The target is the protein GrpE, from Euryarchaeota.

Target sequence: MTEENEIFENNEDKITELENKIAELEKQLSESESKLKEHYDRLLRSEADFQNLKKRTEKEKDDTRKFALQEIMTGILNVLDHIERGIKAYKDADKENLDKVEVLKGMELIYKDLRDVLSSHGLCEIECMGKEFDPFYHEALATICSEETDDNTVVEEFQKGYILNDRVIRPSRVKVTKRE

Starting binder, a 71-residue minibinder: SEEKIEELVEELLELFAIFEIIIDILKRGADGDDDDDDDDDDEFFDAFDSLFNQLRKIIEQIMEVIEAILS

A model of the two together, with the target as the first chain:
Amino acid sequence: MTEENEIFENNEDKITELENKIAELEKQLSESESKLKEHYDRLLRSEADFQNLKKRTEKEKDDTRKFALQEIMTGILNVLDHIERGIKAYKDADKENLDKVEVLKGMELIYKDLRDVLSSHGLCEIECMGKEFDPFYHEALATICSEETDDNTVVEEFQKGYILNDRVIRPSRVKVTKRE
Amino acid sequence: SEEKIEELVEELLELFAIFEIIIDILKRGADGDDDDDDDDDDEFFDAFDSLFNQLRKIIEQIMEVIEAILS
Repeated sequence: MTEENEIFENNEDKITELENKIAELEKQLSESESKLKEHYDRLLRSEADFQNLKKRTEKEKDDTRKFALQEIMTGILNVLDHIERGIKAYKDADKENLDKVEVLKGMELIYKDLRDVLSSHGLCEIECMGKEFDPFYHEALATICSEETDDNTVVEEFQKGYILNDRVIRPSRVKVTKRE
Repeated sequence: SEEKIEELVEELLELFAIFEIIIDILKRGADGDDDDDDDDDDEFFDAFDSLFNQLRKIIEQIMEVIEAILS
């Protein structure tokens, strides 16, 4: 009688303990699910904010590029206006009074001004004379045997090369030395 | 847009080439080495007028490309 009551009470105590554990686990699961939803919602908001920042950054980059292009183009237009004025002055001039030296000086100044405008915005000539041949910057069209000059040296420029902002637009076309 | 920028660079390089030819011709005339007769002066000015017409034409093309880029 007493021993049987202890067994039944012991089993009921185990059942109650298990029921309490199940309720606690169910509560923990519900709290974990709620936290997961909160994190998921914050992740979605953070992703949206990132995409908005990305769009704004791309627009700012594009606006900066457009401003830089306008600055370059304005400089080119000013030089083109000078060239047109020079052509008009030449055509309007009395050819008997035309000073060829002054025309040459005027044309050289305009040429230099155009080069300066373009170089200030990244278009530069490749300097190649006397330098070691570099296939990144140069294109060898001819070779010459020379014992007096180091091998693979640029000794003649057939066509000027140009770089735009570290990109080779056109390689220099050159003659290089070659040993036998 | 990038196609237009490439077109502009090519036209600017052609403009440089025309300038270099004009300057070379002017240097030969300005050196005062007139061992030839007066016929060289007539050919000098005829070549010059042709080059200036080419120069004006390339300038108009460059201005059109620039306006297209800026529009």

Every structure and binding call here comes from prediction, and none has been measured.

Our first candidate is I5F+I59V, and if I had to sum up its predicted binding in two words, they'd be "far worse." In the starting binder, I5 on the first helix rests against the target's L69, while I59 on the second meets the target's L80, I83 and E84. One side chain grows, the other shrinks, and the model can no longer place the binder reliably. That leaves no new contacts to inspect, and we can't blame either mutation alone.

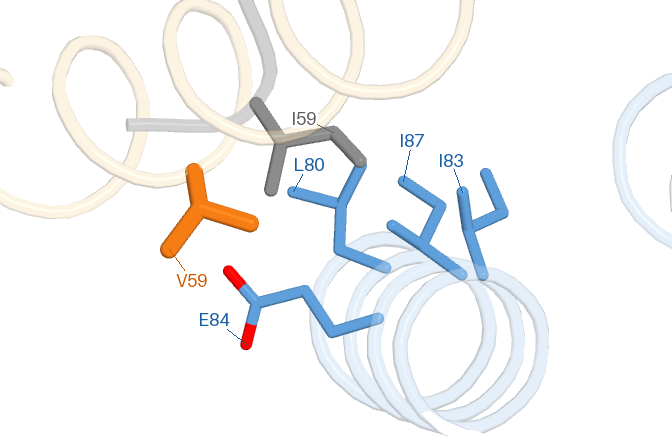
I59V, laid onto the earlier design's pose beside target L80, I83, E84 and I87, with the old side chain gray, the new one orange and the target's residues blue. The close-ups each come from a single predicted structure, whose polar contacts are dashed; a bond that most other predictions lack is treated as absent in the text.

Next we evaluate F16L+F52Y on the starting binder, and the computed call is unfavorable. The binder's F16 sits among the target's Y111, L114, R115, L118 and Y162, and its F52 lies against target I87, Y90 and M107. Both sites are largely greasy, so losing a ring at one or adding a hydroxyl at the other could be costly. The pose is too uncertain to tell us which.

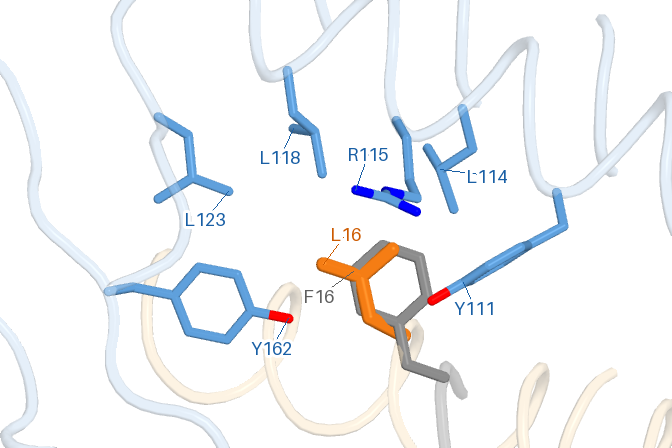
F16L, with target Y111, L114, R115, L118, L123 and Y162.

Introducing F16Y+F45Y into the starting binder sharply decreases its predicted affinity. Each ring gains a hydroxyl, one in the pocket we just saw and one where F45 touches the target's Y90, K95 and L98. A buried hydroxyl needs a hydrogen-bond partner, and perhaps one of these finds none. Again, there is no dependable pose to check that against.

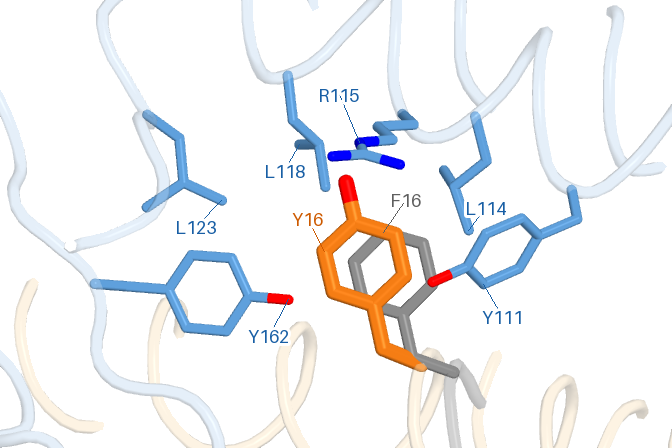
F16Y, with target Y111, L114, R115, L118, L123 and Y162.

Now take A17D+R56L, which helps binding in the model. On the first helix, A17 had no lasting contact, whereas aspartate hydrogen-bonds to the target's Q159 and forms a salt bridge with its R170. On the second, R56 only grazed target I87, whereas leucine settles against both I87 and E84. The binder's F16 also reaches target L123, though its D49 loses a hydrogen bond to Y90 and its L55 slips off I83. Either the charge pairing or the added nonpolar contact could explain the gain. We carry both mutations forward as the current lead.

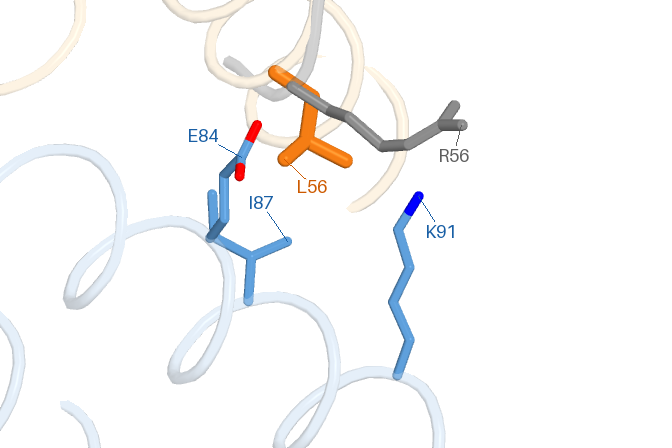
R56L, with target E84, I87 and K91.

Modeling suggests that with F19L the binder gains affinity. The phenylalanine, on the first helix, touched the target's I83, M107, I110 and Y111, and leucine keeps only Y111. Elsewhere, binder F16 loses target L123 and binder F52 loses M107. So the contacts don't explain the improvement. Perhaps the ring was crowded, but that is a guess. Because this mutation comes alone, it does get the credit, and it joins the current lead.

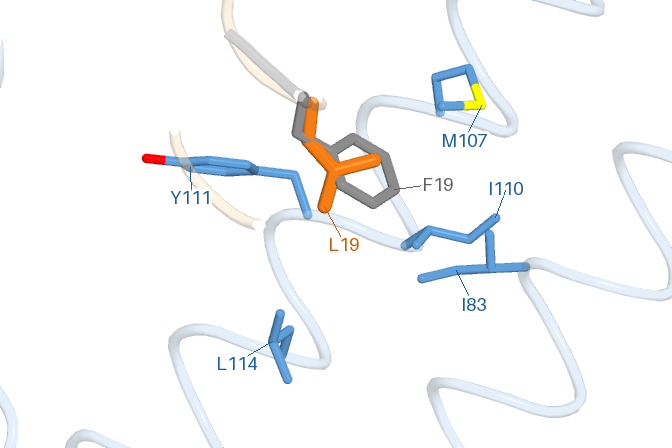
F19L, with target I83, M107, I110, Y111 and L114.

In a word, the prediction for I22T+F45Y is neutral. Threonine only brushes the target's M107, which I22 leaned against. Tyrosine trades the old ring's packing for a hydrogen bond to the backbone of target K95. Meanwhile the binder's A30 meets target K100 and V101, and its F52 regains M107. Gains and losses may cancel. F45Y is evidently tolerable here, which casts some suspicion on F16Y in the earlier pair. We keep the current lead.

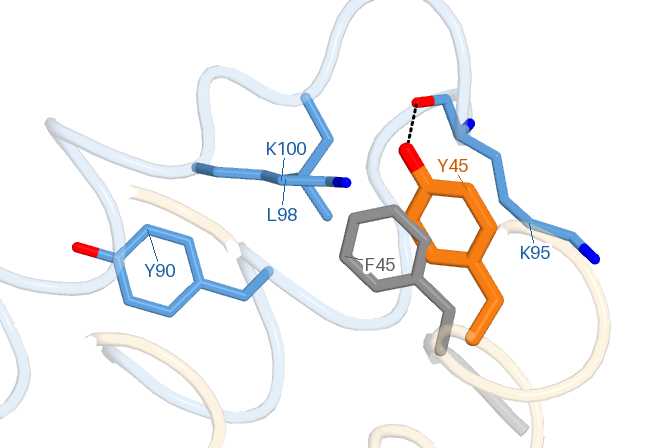
F45Y, with target Y90, K95, L98 and K100.

When we evaluate E20D, the computed call is neutral. The binder's E20 hydrogen-bonds to target Y111 and lies against both Y111 and K160, with the like charge of target E125 nearby. The shorter aspartate keeps those contacts, avoids E125 and makes a salt bridge with K160. That looks tidier, yet brings no clear benefit. Either acid seems to serve, and the glutamate stays.

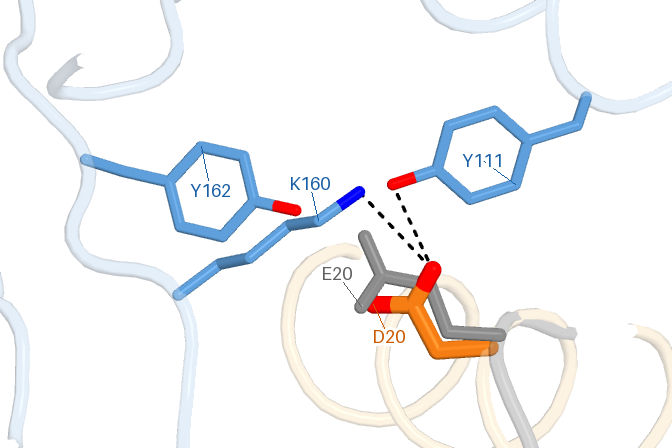
E20D, with target Y111, K160 and Y162.

Introducing I22L+L26Q greatly lowers the predicted affinity. These binder positions are a helical turn apart, with I22 against the target's M107 and L26 against its V103, L104 and M107. The candidate yields no trustworthy pose. I suspect the polar glutamine suits that oily patch poorly, especially as position 22 has tolerated threonine, but neither mutation is tested alone. We drop the pair.

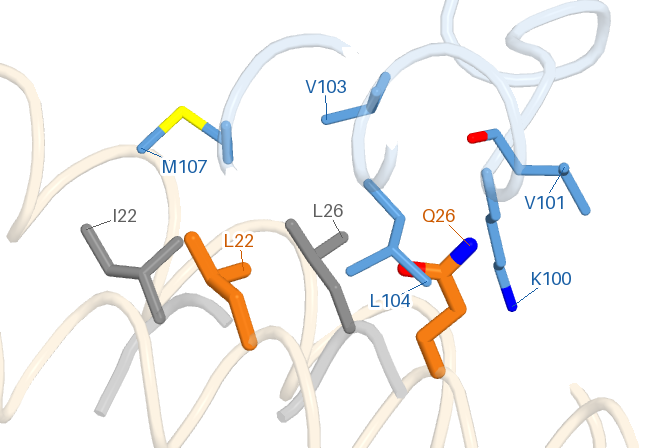
I22L+L26Q, laid onto the earlier design's pose, with target K100, V101, V103, L104 and M107.

Then comes I23V, which is predicted to hurt binding. The binder's I23 spans the target's M107, E108 and Y111. Valine, one carbon shorter, no longer reaches Y111. The binder's E20 loses its hydrogen bond and packing with that same tyrosine, and its nearby like charge is now target E157 instead of E125. My inference is that isoleucine fits this spot closely and helps seat the helix against Y111, so we keep it.

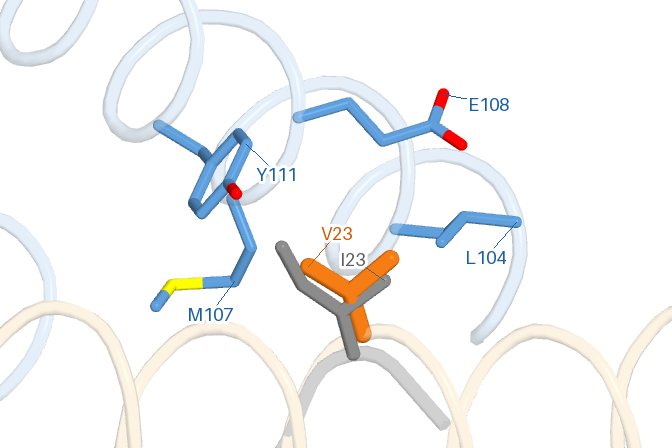
I23V, with target L104, M107, E108 and Y111.

With D17Q+M63F, modeling suggests that the binder loses a great deal of affinity. Uncharged glutamine gives up the hydrogen bond to target Q159 and the salt bridge to R170, and only skims them. On the second helix, M63 touched target L80, and phenylalanine adds L77 and E84. Binder E20 gains a salt bridge to K160, while binder F16 loses Y162. The missing aspartate is a tempting explanation, though the bulky ring may also be a poor fit. Neither mutation is kept.

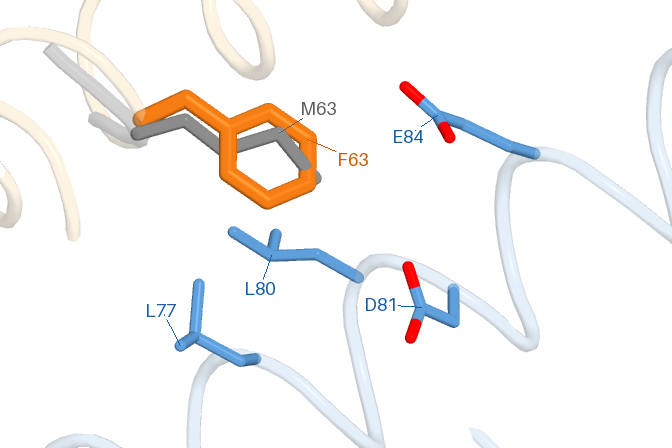
M63F, with target L77, L80, D81 and E84.

If I had to give F48M+I59V one word, it'd be "better," as predicted. Both mutations trim the second helix without changing partners: methionine still touches the target's Y90, and valine still meets its L80, I83 and E84. The new contacts appear elsewhere, with binder L19 reaching target I110, F52 reaching M107 and M63 reaching E84. Slimmer side chains may let the helices settle closer, though we can't divide the credit. Notice that I59V also belonged to our first candidate, so its partner or its background matters. This becomes the current lead.

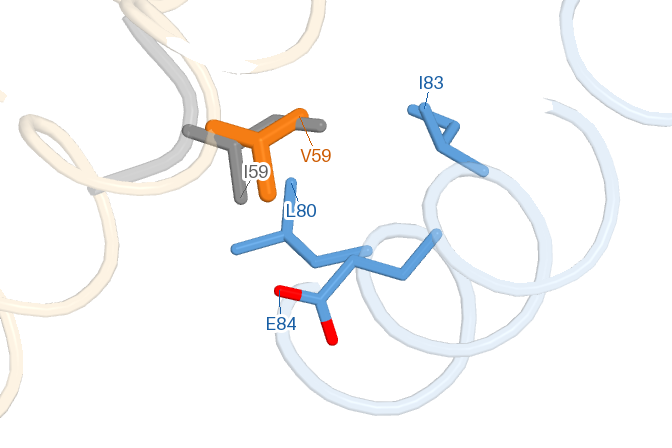
I59V, with target L80, I83 and E84.

For F16L+L70Q, the computed call is neutral. Leucine at 16 keeps the target's Y111, L114, L118 and Y162 but loses R115. At the binder's far end, glutamine makes only glancing contact with target M73, where L70 rested. Binder L13 picks up target L123, and binder E20 swaps its contacts with Y111 for a salt bridge to K160. Apparently this background can do without the ring at 16, and even without that hydrogen bond from E20. The current lead stands.

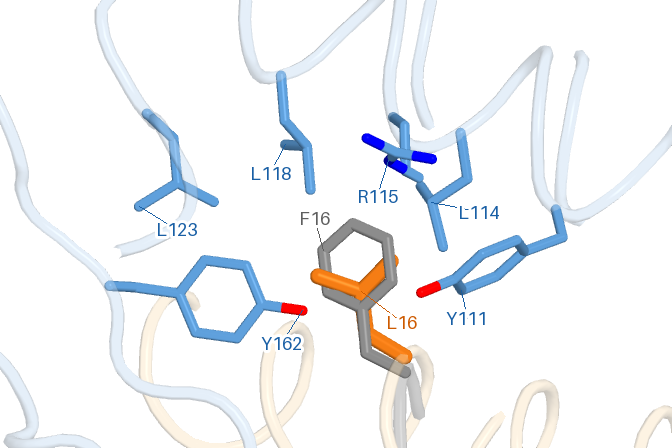
F16L, with target Y111, L114, R115, L118, L123 and Y162.

Introducing F16L+D41E leaves the predicted affinity essentially unchanged. Leucine again fills the pocket without reaching target R115. On the second helix, glutamate preserves the salt bridge that D41 makes with target K100, so the length of the acid seems to matter little. Binder L13 gains target L123 and E20 pairs with K160, while binder L12 loses L118. We adopt neither mutation.

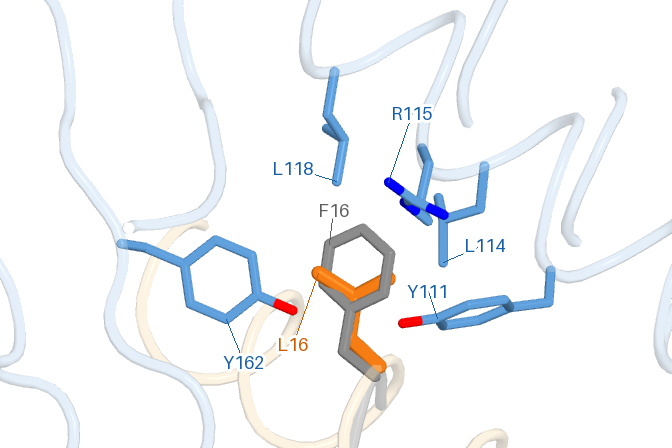
F16L, with target Y111, L114, R115, L118 and Y162.

We turn to E2R+M63K, which in the model neither helps nor hurts binding. The binder's E2 had no stable contact, and arginine brings a positive charge near the target's R167. At 63, methionine lay against target L80 and E84. Lysine keeps L80, presumably through its hydrocarbon stem, and forms salt bridges with D81 and E84. However, the binder's E60 now also sits near E84. Repulsions may offset the new attractions, and the current lead stays.

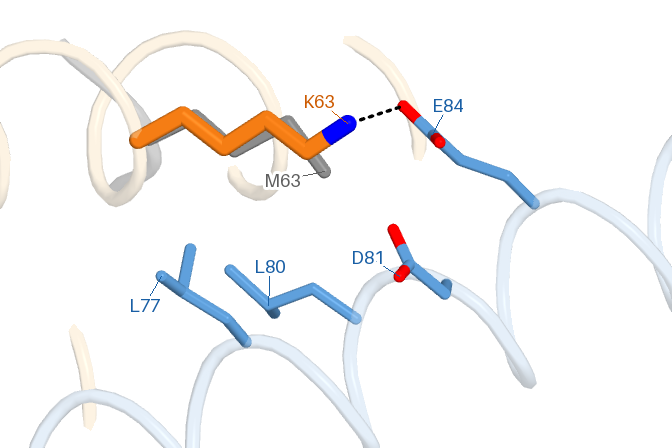
M63K, with target L77, L80, D81 and E84.

Modeling suggests that I23Y costs the binder affinity. Tyrosine touches the target's L104 and E108 and hydrogen-bonds to E108, but abandons M107 and Y111. The binder's K27 loses both its contact with L104 and its salt bridge to E108, and its M48 leaves Y90, although E20 gains a salt bridge to K160. A smaller and a larger residue have now each lost Y111 and fared worse, which suggests that shape matters at position 23. Isoleucine remains.

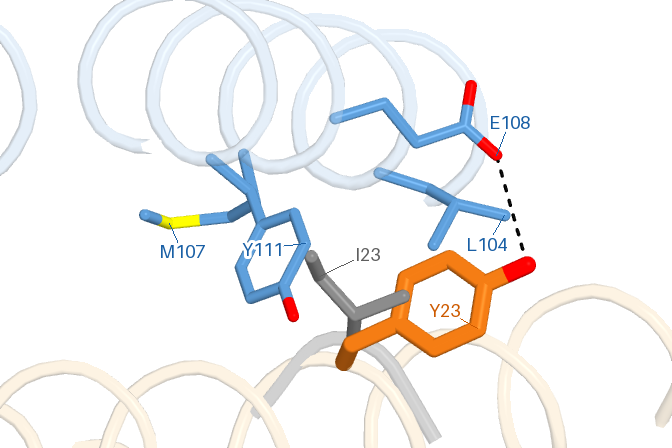
I23Y, with target L104, M107, E108 and Y111.

My word for the modeled effect of I5E+F16L would be "neutral." In the current lead, I5 no longer holds any steady contact, and glutamate there finds a salt bridge with the target's R65. Leucine at 16 again loses R115, with binder L13 gaining target L123 and binder L12 losing L118. The new bridge may be too exposed to water to add much, so we move on without it. The repeated tolerance of F16L also points toward F52Y in our second candidate, though the background has changed since then.

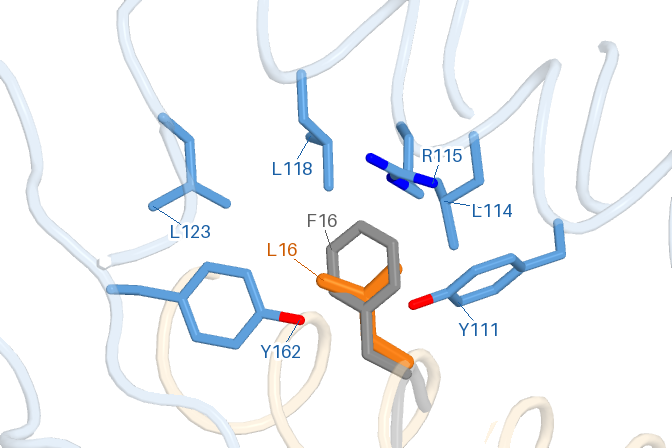
F16L, with target Y111, L114, R115, L118, L123 and Y162.

The computed call on L19E+E20Q is strongly unfavorable. The binder's L19 lay against target I110 and Y111. Glutamate instead touches M107 and Y111 and forms a salt bridge with R115. Glutamine at 20 loses Y111 and K160 and just grazes R115. The whole pose shifts: binder L8 leaves target M73, and binder L12 moves from I76 and L118 to L114. New contacts, including a salt bridge from binder E6 to target R167, don't rescue it. Plausibly a charge at a nonpolar site pulls the helix out of place, though losing the acid at 20 may contribute. We discard both.

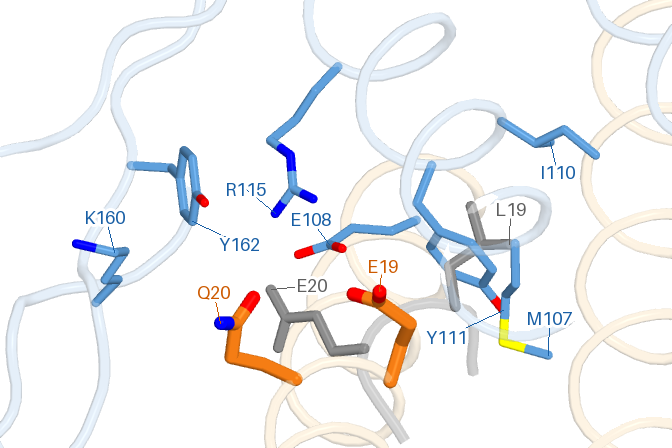
L19E+E20Q, with target M107, E108, I110, Y111, R115, K160 and Y162.

Introducing L8M+V59H leaves the expected affinity about where it was. Methionine keeps leucine's contact with target M73 and adds I76. Histidine keeps target L80 and I83, loses E84, and hydrogen-bonds to the backbone of L80. Binder I23 gains L104 and M63 trades E84 for L77, while binder L26 loses M107 and D41 loses its bridge to K100. It looks like an even exchange, and the current lead holds.

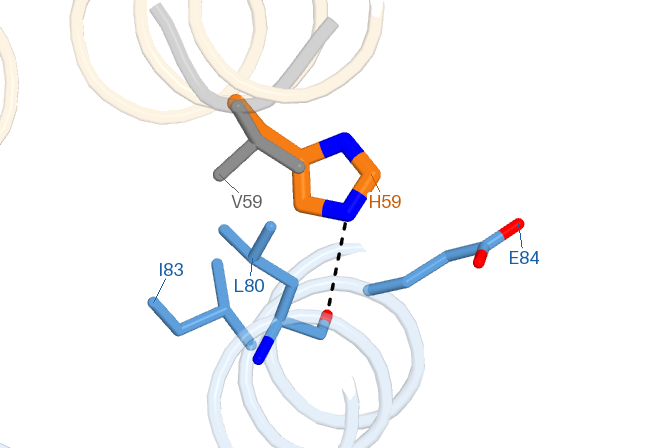
V59H, with target L80, I83 and E84.

The best design overall is therefore A17D+F19L+F48M+R56L+I59V. It is predicted to bind far better than the starting binder, and its modeled interface is confident.

Final sequence: SEEKIEELVEELLELFDILEIIIDILKRGADGDDDDDDDDDDEFFDAMDSLFNQLLKIVEQIMEVIEAILS

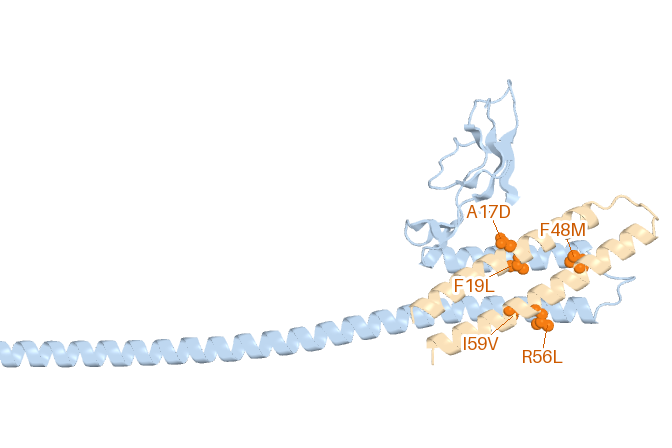
The whole final complex, with the target pale blue, the binder pale orange and the side chains that differ from the start as orange spheres.

So what does this target want? The predictions favor two helices presenting well-fitted nonpolar side chains to its helical surface. On the binder's first helix, L8, L12 and L15 cover target M73, I76, I83, L114 and L118, while L13 meets Y162 and I169. Position 16 takes phenylalanine or, in later backgrounds, leucine. Leucine beats phenylalanine at 19, isoleucine beats valine and tyrosine at 23, and L26 covers target V103, L104 and M107.

On the second helix, they favor keeping F52 against target I87, Y90 and M107, with M48, L56 and V59 nearby, although those three arrived in paired mutations. Binder L55, I62 and I66 continue the nonpolar stripe toward target M73. Around the edges, the favored design has aspartate at 17 facing target Q159 and R170, an acid at 20 near Y111 and K160, and an acid at 41 facing K100.

The predictions argue against resizing position 23 and, less certainly, against glutamine at 17 or 26, a charge at 19, hydroxyls at 16 or 52, and rings at 5 or 63. Above all, they favor fit over extra contacts, since a smaller side chain can improve the modeled binding where a new salt bridge often brings no gain.